Engineer: The target is the ribosomal processing cysteine protease Prp from Bacillota.

Target sequence: MIRAEFFTFSDGESAGFRVSGHSGAGEAGYDIVCAAVSSAAYLVANAITDVAGIKASVHVKDGDMDCKIAPEDAEACAVLLKGLRFHLMALSRQYPQNIQIIDTEV

Starting nanobody, numbered sequentially: EVQLVESGGGLVQTGDSLRLSCAASGSILSGNSVAWFRQAPGKQRELVARVSSGGGTYYADFAKVRFTISRDTAKQTVYLQMSSLRPEDTAVYYCAVYYNLRWYWGQGTQVTVSS

A model of the two together, with the target as the first chain:
Amino acid sequence: MIRAEFFTFSDGESAGFRVSGHSGAGEAGYDIVCAAVSSAAYLVANAITDVAGIKASVHVKDGDMDCKIAPEDAEACAVLLKGLRFHLMALSRQYPQNIQIIDTEV
Amino acid sequence: EVQLVESGGGLVQTGDSLRLSCAASGSILSGNSVAWFRQAPGKQRELVARVSSGGGTYYADFAKVRFTISRDTAKQTVYLQMSSLRPEDTAVYYCAVYYNLRWYWGQGTQVTVSS
């Protein structure tokens, strides 16, 4: 089960994400879902850090990745983070046994 | 174009209250994030408080108890009510709106808190 956690600030603005559970060698179909989720998460983290030039806290480890931004960067990252959430929500509907979406206020 | 004009700054004593106002041009405060930032001498500009486009509020830790941000979209004005002011609150306070994918800034208003 892939867990995709989306963080929000107290005003509802996007604060980052964490994706875990995507490291397992698995059954056919699960590897494809893991690859799709990992690719989307890296796209968004790289767009924030390397394209937008925003200093984000990014940690990557054994099927666990998080990306967190400072409160003042919320507006600049909003489209990317909301886009990731929208995309992973769509994947979770297609693969409900493989992806869980979690929203957490920080 | 986009214009933000801060007012209400000044010299006050420790423990005083002060209300900052920011008048915005047109209707740019409707549906957009608006914020107060501050910059003390020799320090980086920092977020004080924000009203998001959805109406929720965010406060920096130093502001959570003592400051209140509010927005009046009919008047296109954003306010920062500051209470229990301390010398470390001395800074230039900037009104800002996130519009067209970037922050627009006012010229700032000086707040000085003496002991």

Analyst: Every structure and binding outcome here is predicted, not measured.

Engineer: The first step is S52F, in the binder's CDR2. Ser52 hydrogen-bonds to the backbone of target Asp11 and rests against Asp11 and Glu13. What happens?

Analyst: The modelled interface deteriorates sharply, and no reliable pose emerges. The ring is probably too bulky to fit beside that target loop. The starting design remains the reference.

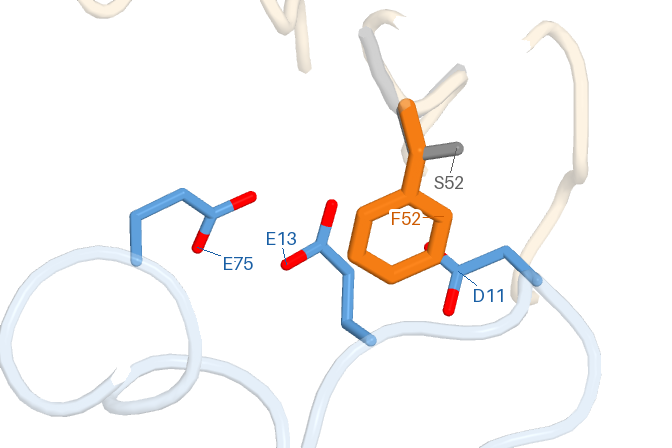
S52F overlaid on the reference pose, with the old side chain gray, the new one orange, and target Asp11, Glu13 and Glu75 blue. These views use one predicted model apiece and draw its polar contacts as dashes; the text counts only contacts that most of the models share.

Engineer: What about R50K? Binder Arg50, also in CDR2, forms salt bridges with target Asp11 and Glu75 and hydrogen-bonds to the Pro71 backbone.

Analyst: The modelled interaction gets much stronger, making this the new reference. Lys50 keeps all those links and also lies against Glu75. Binder Thr57 gains a backbone-to-backbone hydrogen bond with target Asp11, and binder Trp103 bonds to the backbone of target Glu72. The slimmer cation may let the surfaces settle together.

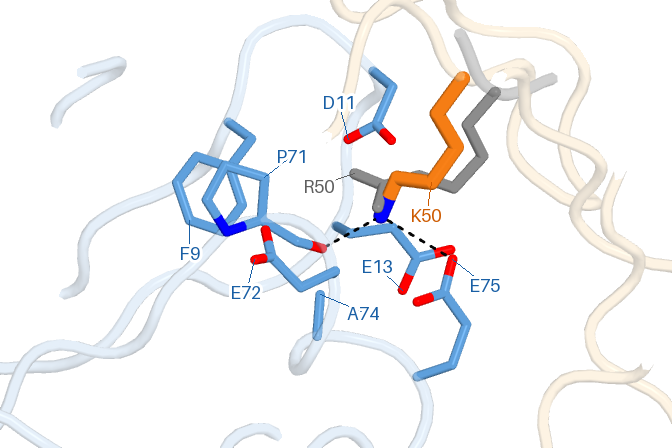
R50K among target Asp11, Pro71, Glu72 and Glu75.

Engineer: Next is S53R+Y98N. Binder Ser53 in CDR2 grazes target Glu13, while Tyr98 in CDR3 leans on target Glu75.

Analyst: The modelled interface improves, and both mutations carry forward. Arg53 still only brushes Glu13 and Asn98 still meets Glu75, so the contacts don't explain the gain. Extra positive charge could suit this acidic patch, but neither mutation is isolated.

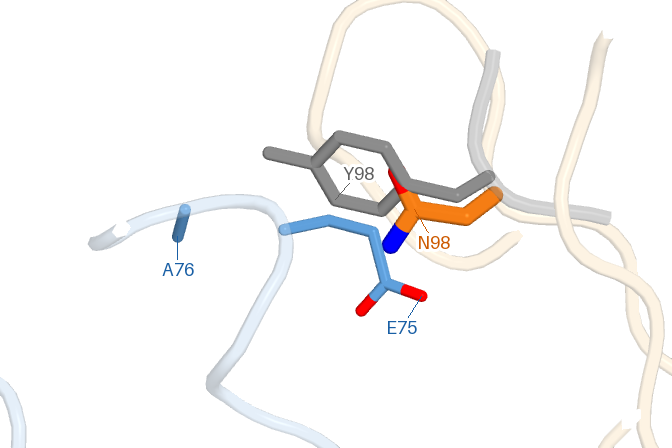
Y98N beside target Glu75 and Ala76.

Engineer: And K50H+L101Q? Binder Lys50 bridges target Asp11 and Glu75, and Leu101 in CDR3 touches that same glutamate.

Analyst: The modelled interaction gets far weaker, with no dependable pose, so the reference stays. Histidine is shorter and mostly neutral, and probably cannot span both acids. Gln101 may also contribute.

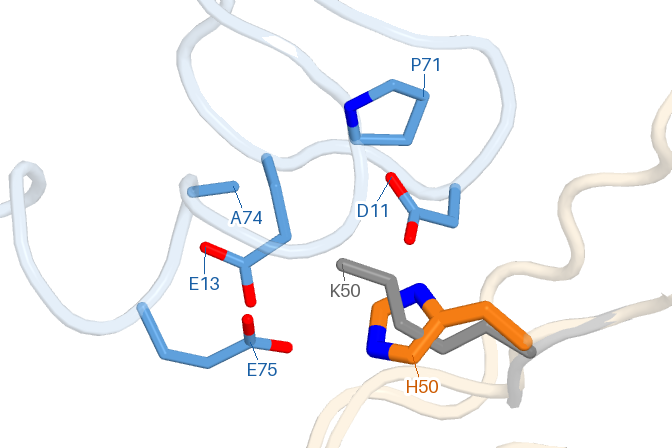
K50H overlaid on the reference pose near target Asp11, Pro71 and Glu75.

Engineer: How does Y58Q+N98H fare? Binder Tyr58 in CDR2 sits against target Phe9, Asp11 and Pro71, and binder Asn98 against target Glu75.

Analyst: The modelled interface deteriorates badly, and the pair is dropped. The binder cannot be placed with confidence. Losing an aromatic face beside Phe9 and Pro71 is a plausible cause, although His98 cannot be excluded.

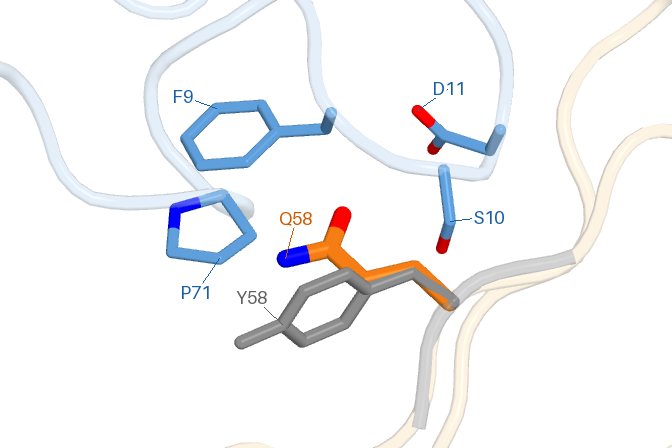
Y58Q overlaid on the reference pose near target Phe9, Asp11 and Pro71.

Engineer: Take G56H+Y58V. Binder Gly56 in CDR2 skims target Asp11, and binder Tyr58 covers target Phe9, Asp11 and Pro71.

Analyst: This gives a much weaker modelled interaction and no trustworthy pose, so the reference holds. Valine is hydrophobic but may be too short to replace the ring, while histidine could crowd the CDR2 turn.

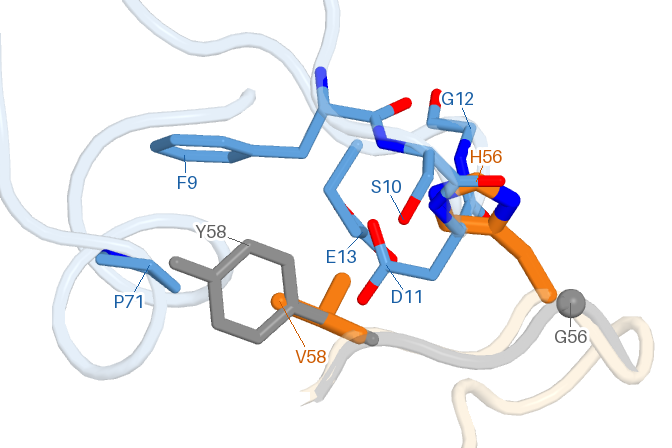
G56H+Y58V overlaid on the reference pose near target Phe9, Ser10, Asp11 and Pro71.

Engineer: What does L101A do? Binder Leu101 rests on target Glu75.

Analyst: The modelled interface is essentially unchanged, and the reference keeps leucine. Ala101 touches target Ala76 instead, which suggests that leucine's contact with Glu75 is dispensable.

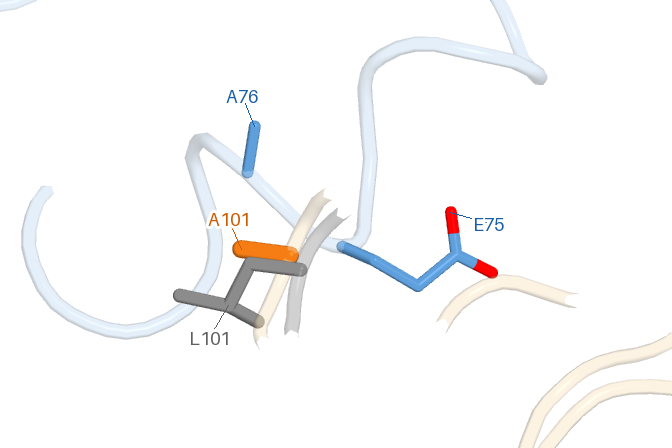
L101A beside target Glu75 and Ala76.

Engineer: Now S52D+R53Q. Binder Ser52 bonds to the backbone of target Asp11 and contacts Glu13, which binder Arg53 just reaches.

Analyst: The modelled interaction weakens greatly, leaving no credible pose, and neither mutation is kept. Adding a negative charge and removing a positive one beside two target acids probably causes repulsion.

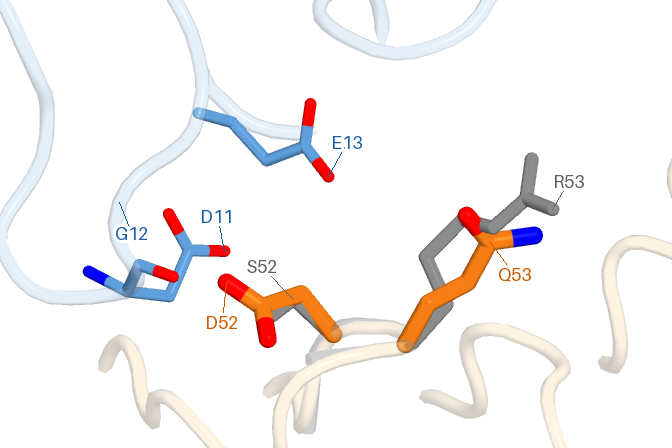
S52D+R53Q overlaid on the reference pose near target Asp11, Gly12 and Glu13.

Engineer: And G56D+W103R? Binder Gly56 lightly touches target Asp11, and Trp103 in CDR3 hydrogen-bonds to the backbone of target Glu72.

Analyst: The modelled interface deteriorates steeply, so the reference stands. With no reliable pose, the reasons are tentative: Asp56 may repel Asp11, or arginine may fit poorly in tryptophan's place despite its complementary charge.

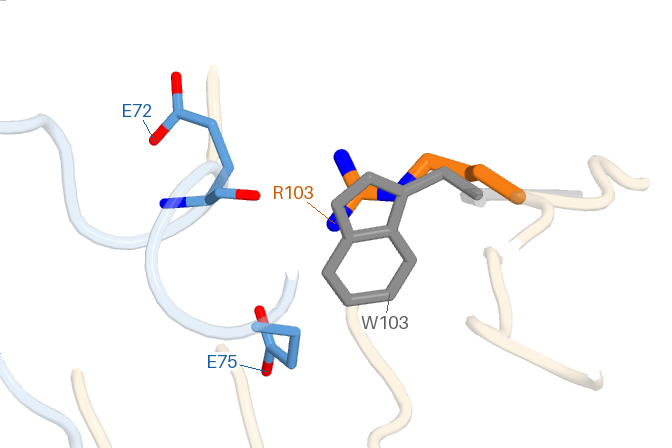
W103R overlaid on the reference pose near target Glu72 and Glu75.

Engineer: Consider S52G+Y58W. Binder Ser52 has its hydrogen bond to the backbone of target Asp11, and binder Tyr58 contacts target Phe9, Asp11 and Pro71.

Analyst: The modelled interaction gets stronger, and this becomes the reference. Gly52 gives up the hydrogen bond and only grazes target Asp11 and Glu13, while Trp58 keeps tyrosine's partners. Binder Arg53 gains a hydrogen bond from its backbone to Glu13. Glycine may make room for that bond, and the larger ring may cover its patch better, but their effects cannot be separated.

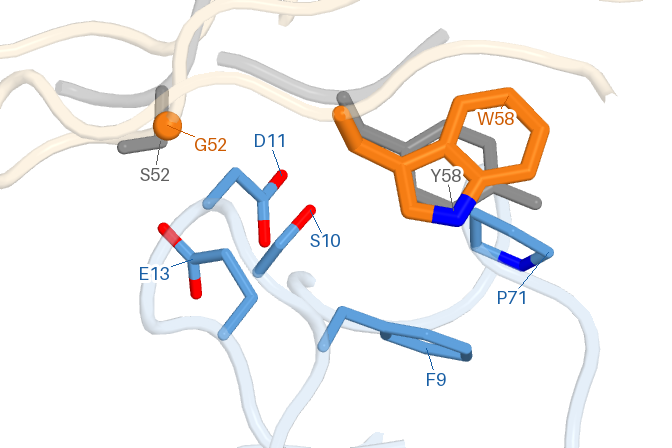
S52G+Y58W among target Phe9, Asp11, Glu13 and Pro71.

Engineer: What about G52S+N98R? Binder Gly52 scarcely meets target Asp11 and Glu13, and binder Asn98 lies against target Glu75.

Analyst: The modelled interface deteriorates substantially, and both mutations are discarded. Ser52 presses on Asp11 and Glu13, and Arg98 touches Glu75. However, binder Lys50 loses its salt bridge to Glu75, binder Ser33 its packing there, and binder Arg53 its backbone bond to Glu13. Either larger side chain could be displacing this network.

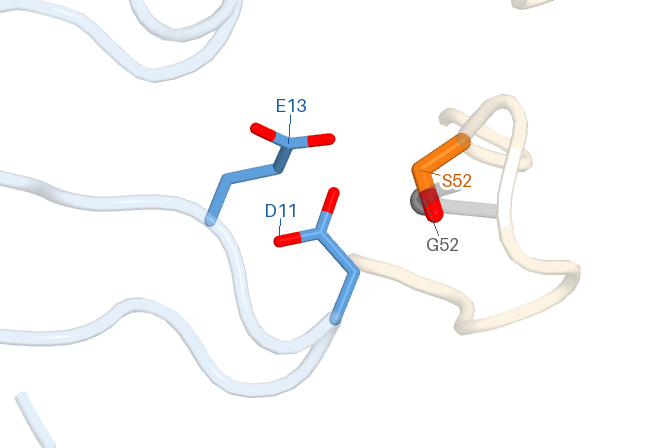
G52S beside target Asp11 and Glu13.

Engineer: Next comes R53N+N98T. Binder Arg53 now holds target Glu13 through a salt bridge and its backbone bond. Like binder Asn98, it also touches target Glu75.

Analyst: A far weaker modelled interaction results, leaving the reference in place. Asn53 hardly reaches Glu13, while Thr98 still meets Glu75. Binder Leu101 loses contact with Glu75, and framework Leu47 picks up target Glu72. The lost links to Glu13 are the likeliest cause, though Thr98 may share responsibility.

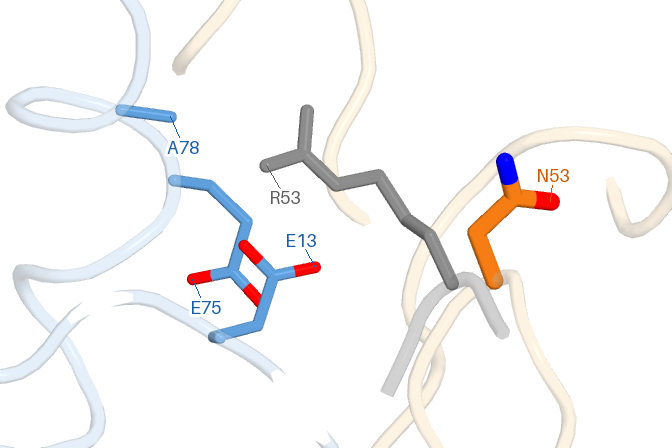
R53N near target Glu13, Glu75 and Ala78.

Engineer: How about W58S alone? Binder Trp58 lies across target Phe9, Asp11 and Pro71.

Analyst: The modelled interface deteriorates markedly, so tryptophan stays. Ser58 touches Asp11 and hydrogen-bonds to it, but no longer packs against Phe9 or Pro71. The new bond apparently cannot make up for that nonpolar contact.

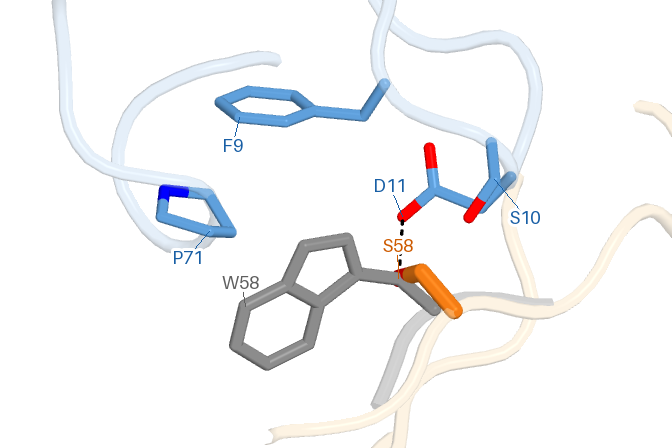
W58S beside target Phe9, Asp11 and Pro71.

Engineer: And G56N+W58M? Binder Gly56 brushes target Ser10 and Asp11, while binder Trp58 covers target Phe9, Asp11 and Pro71.

Analyst: The modelled interaction gets much weaker, with no convincing pose, and the pair is rejected. Flexible methionine may be a poor substitute for a flat ring, or the turn may need glycine.

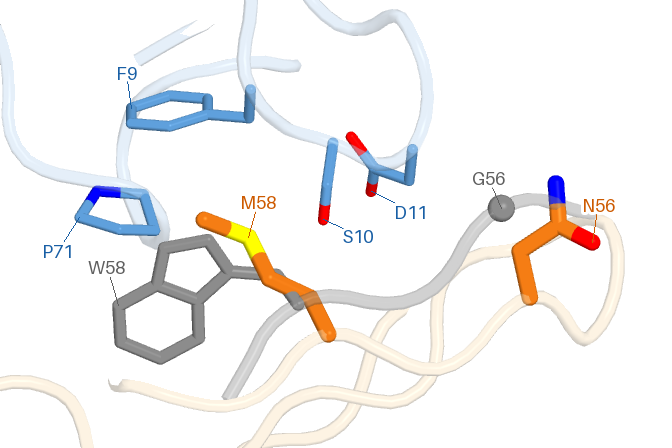
G56N+W58M near target Phe9, Ser10, Asp11 and Pro71.

Engineer: What follows from R53G+G56D? Binder Arg53 engages target Glu13 and Glu75, and binder Gly56 skims target Ser10 and Asp11.

Analyst: The modelled interface deteriorates severely, and the reference is retained. No pose is dependable. Removing a salt-bridging cation while placing an acid near Asp11 probably spoils the charge match.

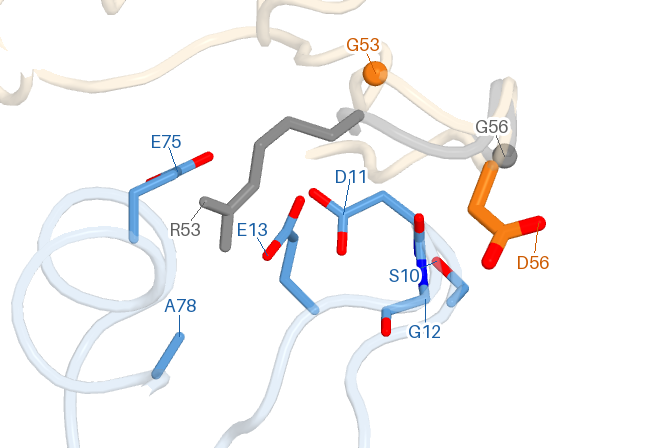
R53G+G56D overlaid on the reference pose near target Ser10, Asp11, Glu13 and Glu75.

Engineer: Take K50S. Binder Lys50 pairs with target Asp11 and Glu75 and bonds to the Pro71 backbone.

Analyst: The modelled interaction becomes far weaker, so lysine stays. The binder has no reliable placement, presumably because serine has neither the charge nor the reach to join those partners.

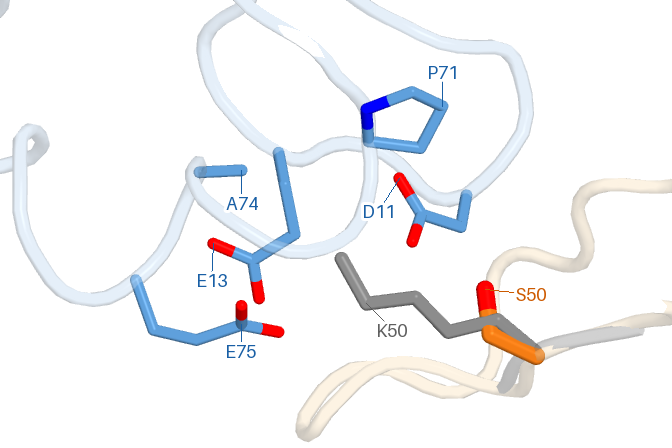
K50S overlaid on the reference pose near target Asp11, Pro71 and Glu75.

Engineer: And K50R+L101Y? Binder Lys50 links target Asp11, Pro71 and Glu75, and binder Leu101 rests on that glutamate.

Analyst: The modelled interface deteriorates greatly, and the reference holds. Arg50 keeps the salt bridges and backbone bond and touches target Glu13, while Tyr101 meets target Ala76 and Val79. Binder Trp103 gains contact with Glu75, but binder Arg53 comes close to the like-charged target Lys82. That repulsion or arginine's bulk may be responsible, although Tyr101 could matter too.

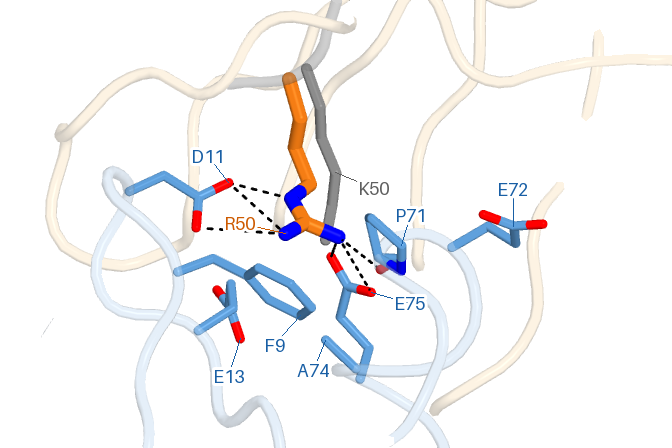
K50R among target Asp11, Glu13, Pro71 and Glu75.

Engineer: Which design comes out best overall?

Analyst: The one carrying R50K+S52G+S53R+Y58W+Y98N. Its modelled interface is much improved over the start and is predicted with confidence.

Final sequence: EVQLVESGGGLVQTGDSLRLSCAASGSILSGNSVAWFRQAPGKQRELVAKVGRGGGTWYADFAKVRFTISRDTAKQTVYLQMSSLRPEDTAVYYCAVNYNLRWYWGQGTQVTVSS

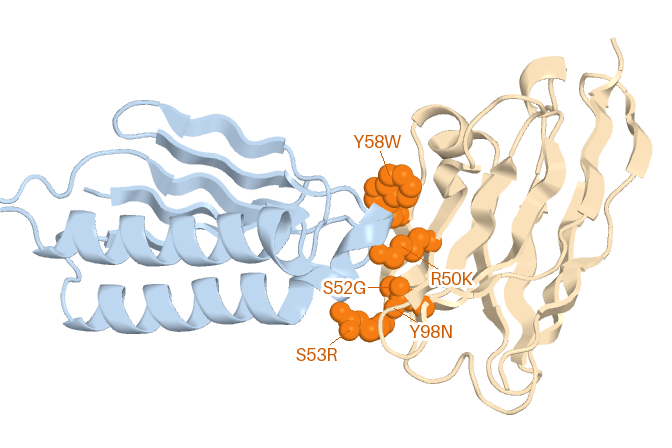
The whole final complex, with the target pale blue, the binder pale orange and side chains that differ from the start as orange spheres.

Engineer: So what does this target want from a binder?

Analyst: The predictions favor well-placed positive charge and a large aromatic ring, both in CDR2. Single mutations give the clearest evidence: binder position 50 prefers lysine between target Asp11 and Glu75, and position 58 prefers tryptophan to serine against target Phe9 and Pro71. Paired mutations suggest arginine at 53 for target Glu13, glycine at 52 and 56, and asparagine at 98.

Around that core, binder Ser33 hydrogen-bonds to target Glu13 and Glu75, binder Thr57 to target Ser10 and Asp11, and binder Trp103 to the backbone of target Glu72. Framework Phe37 and Leu47 rest against target Glu72 and Pro71, respectively. Binder position 101 tolerates alanine.

The predictions argue against bulk at binder position 52, acids at 52 or 56, and losing the ring at 58 or the charge at 50 or 53. They also suggest that positive charge helps only where it fits, since variants with arginine at 98 or 103 have much weaker modelled interactions.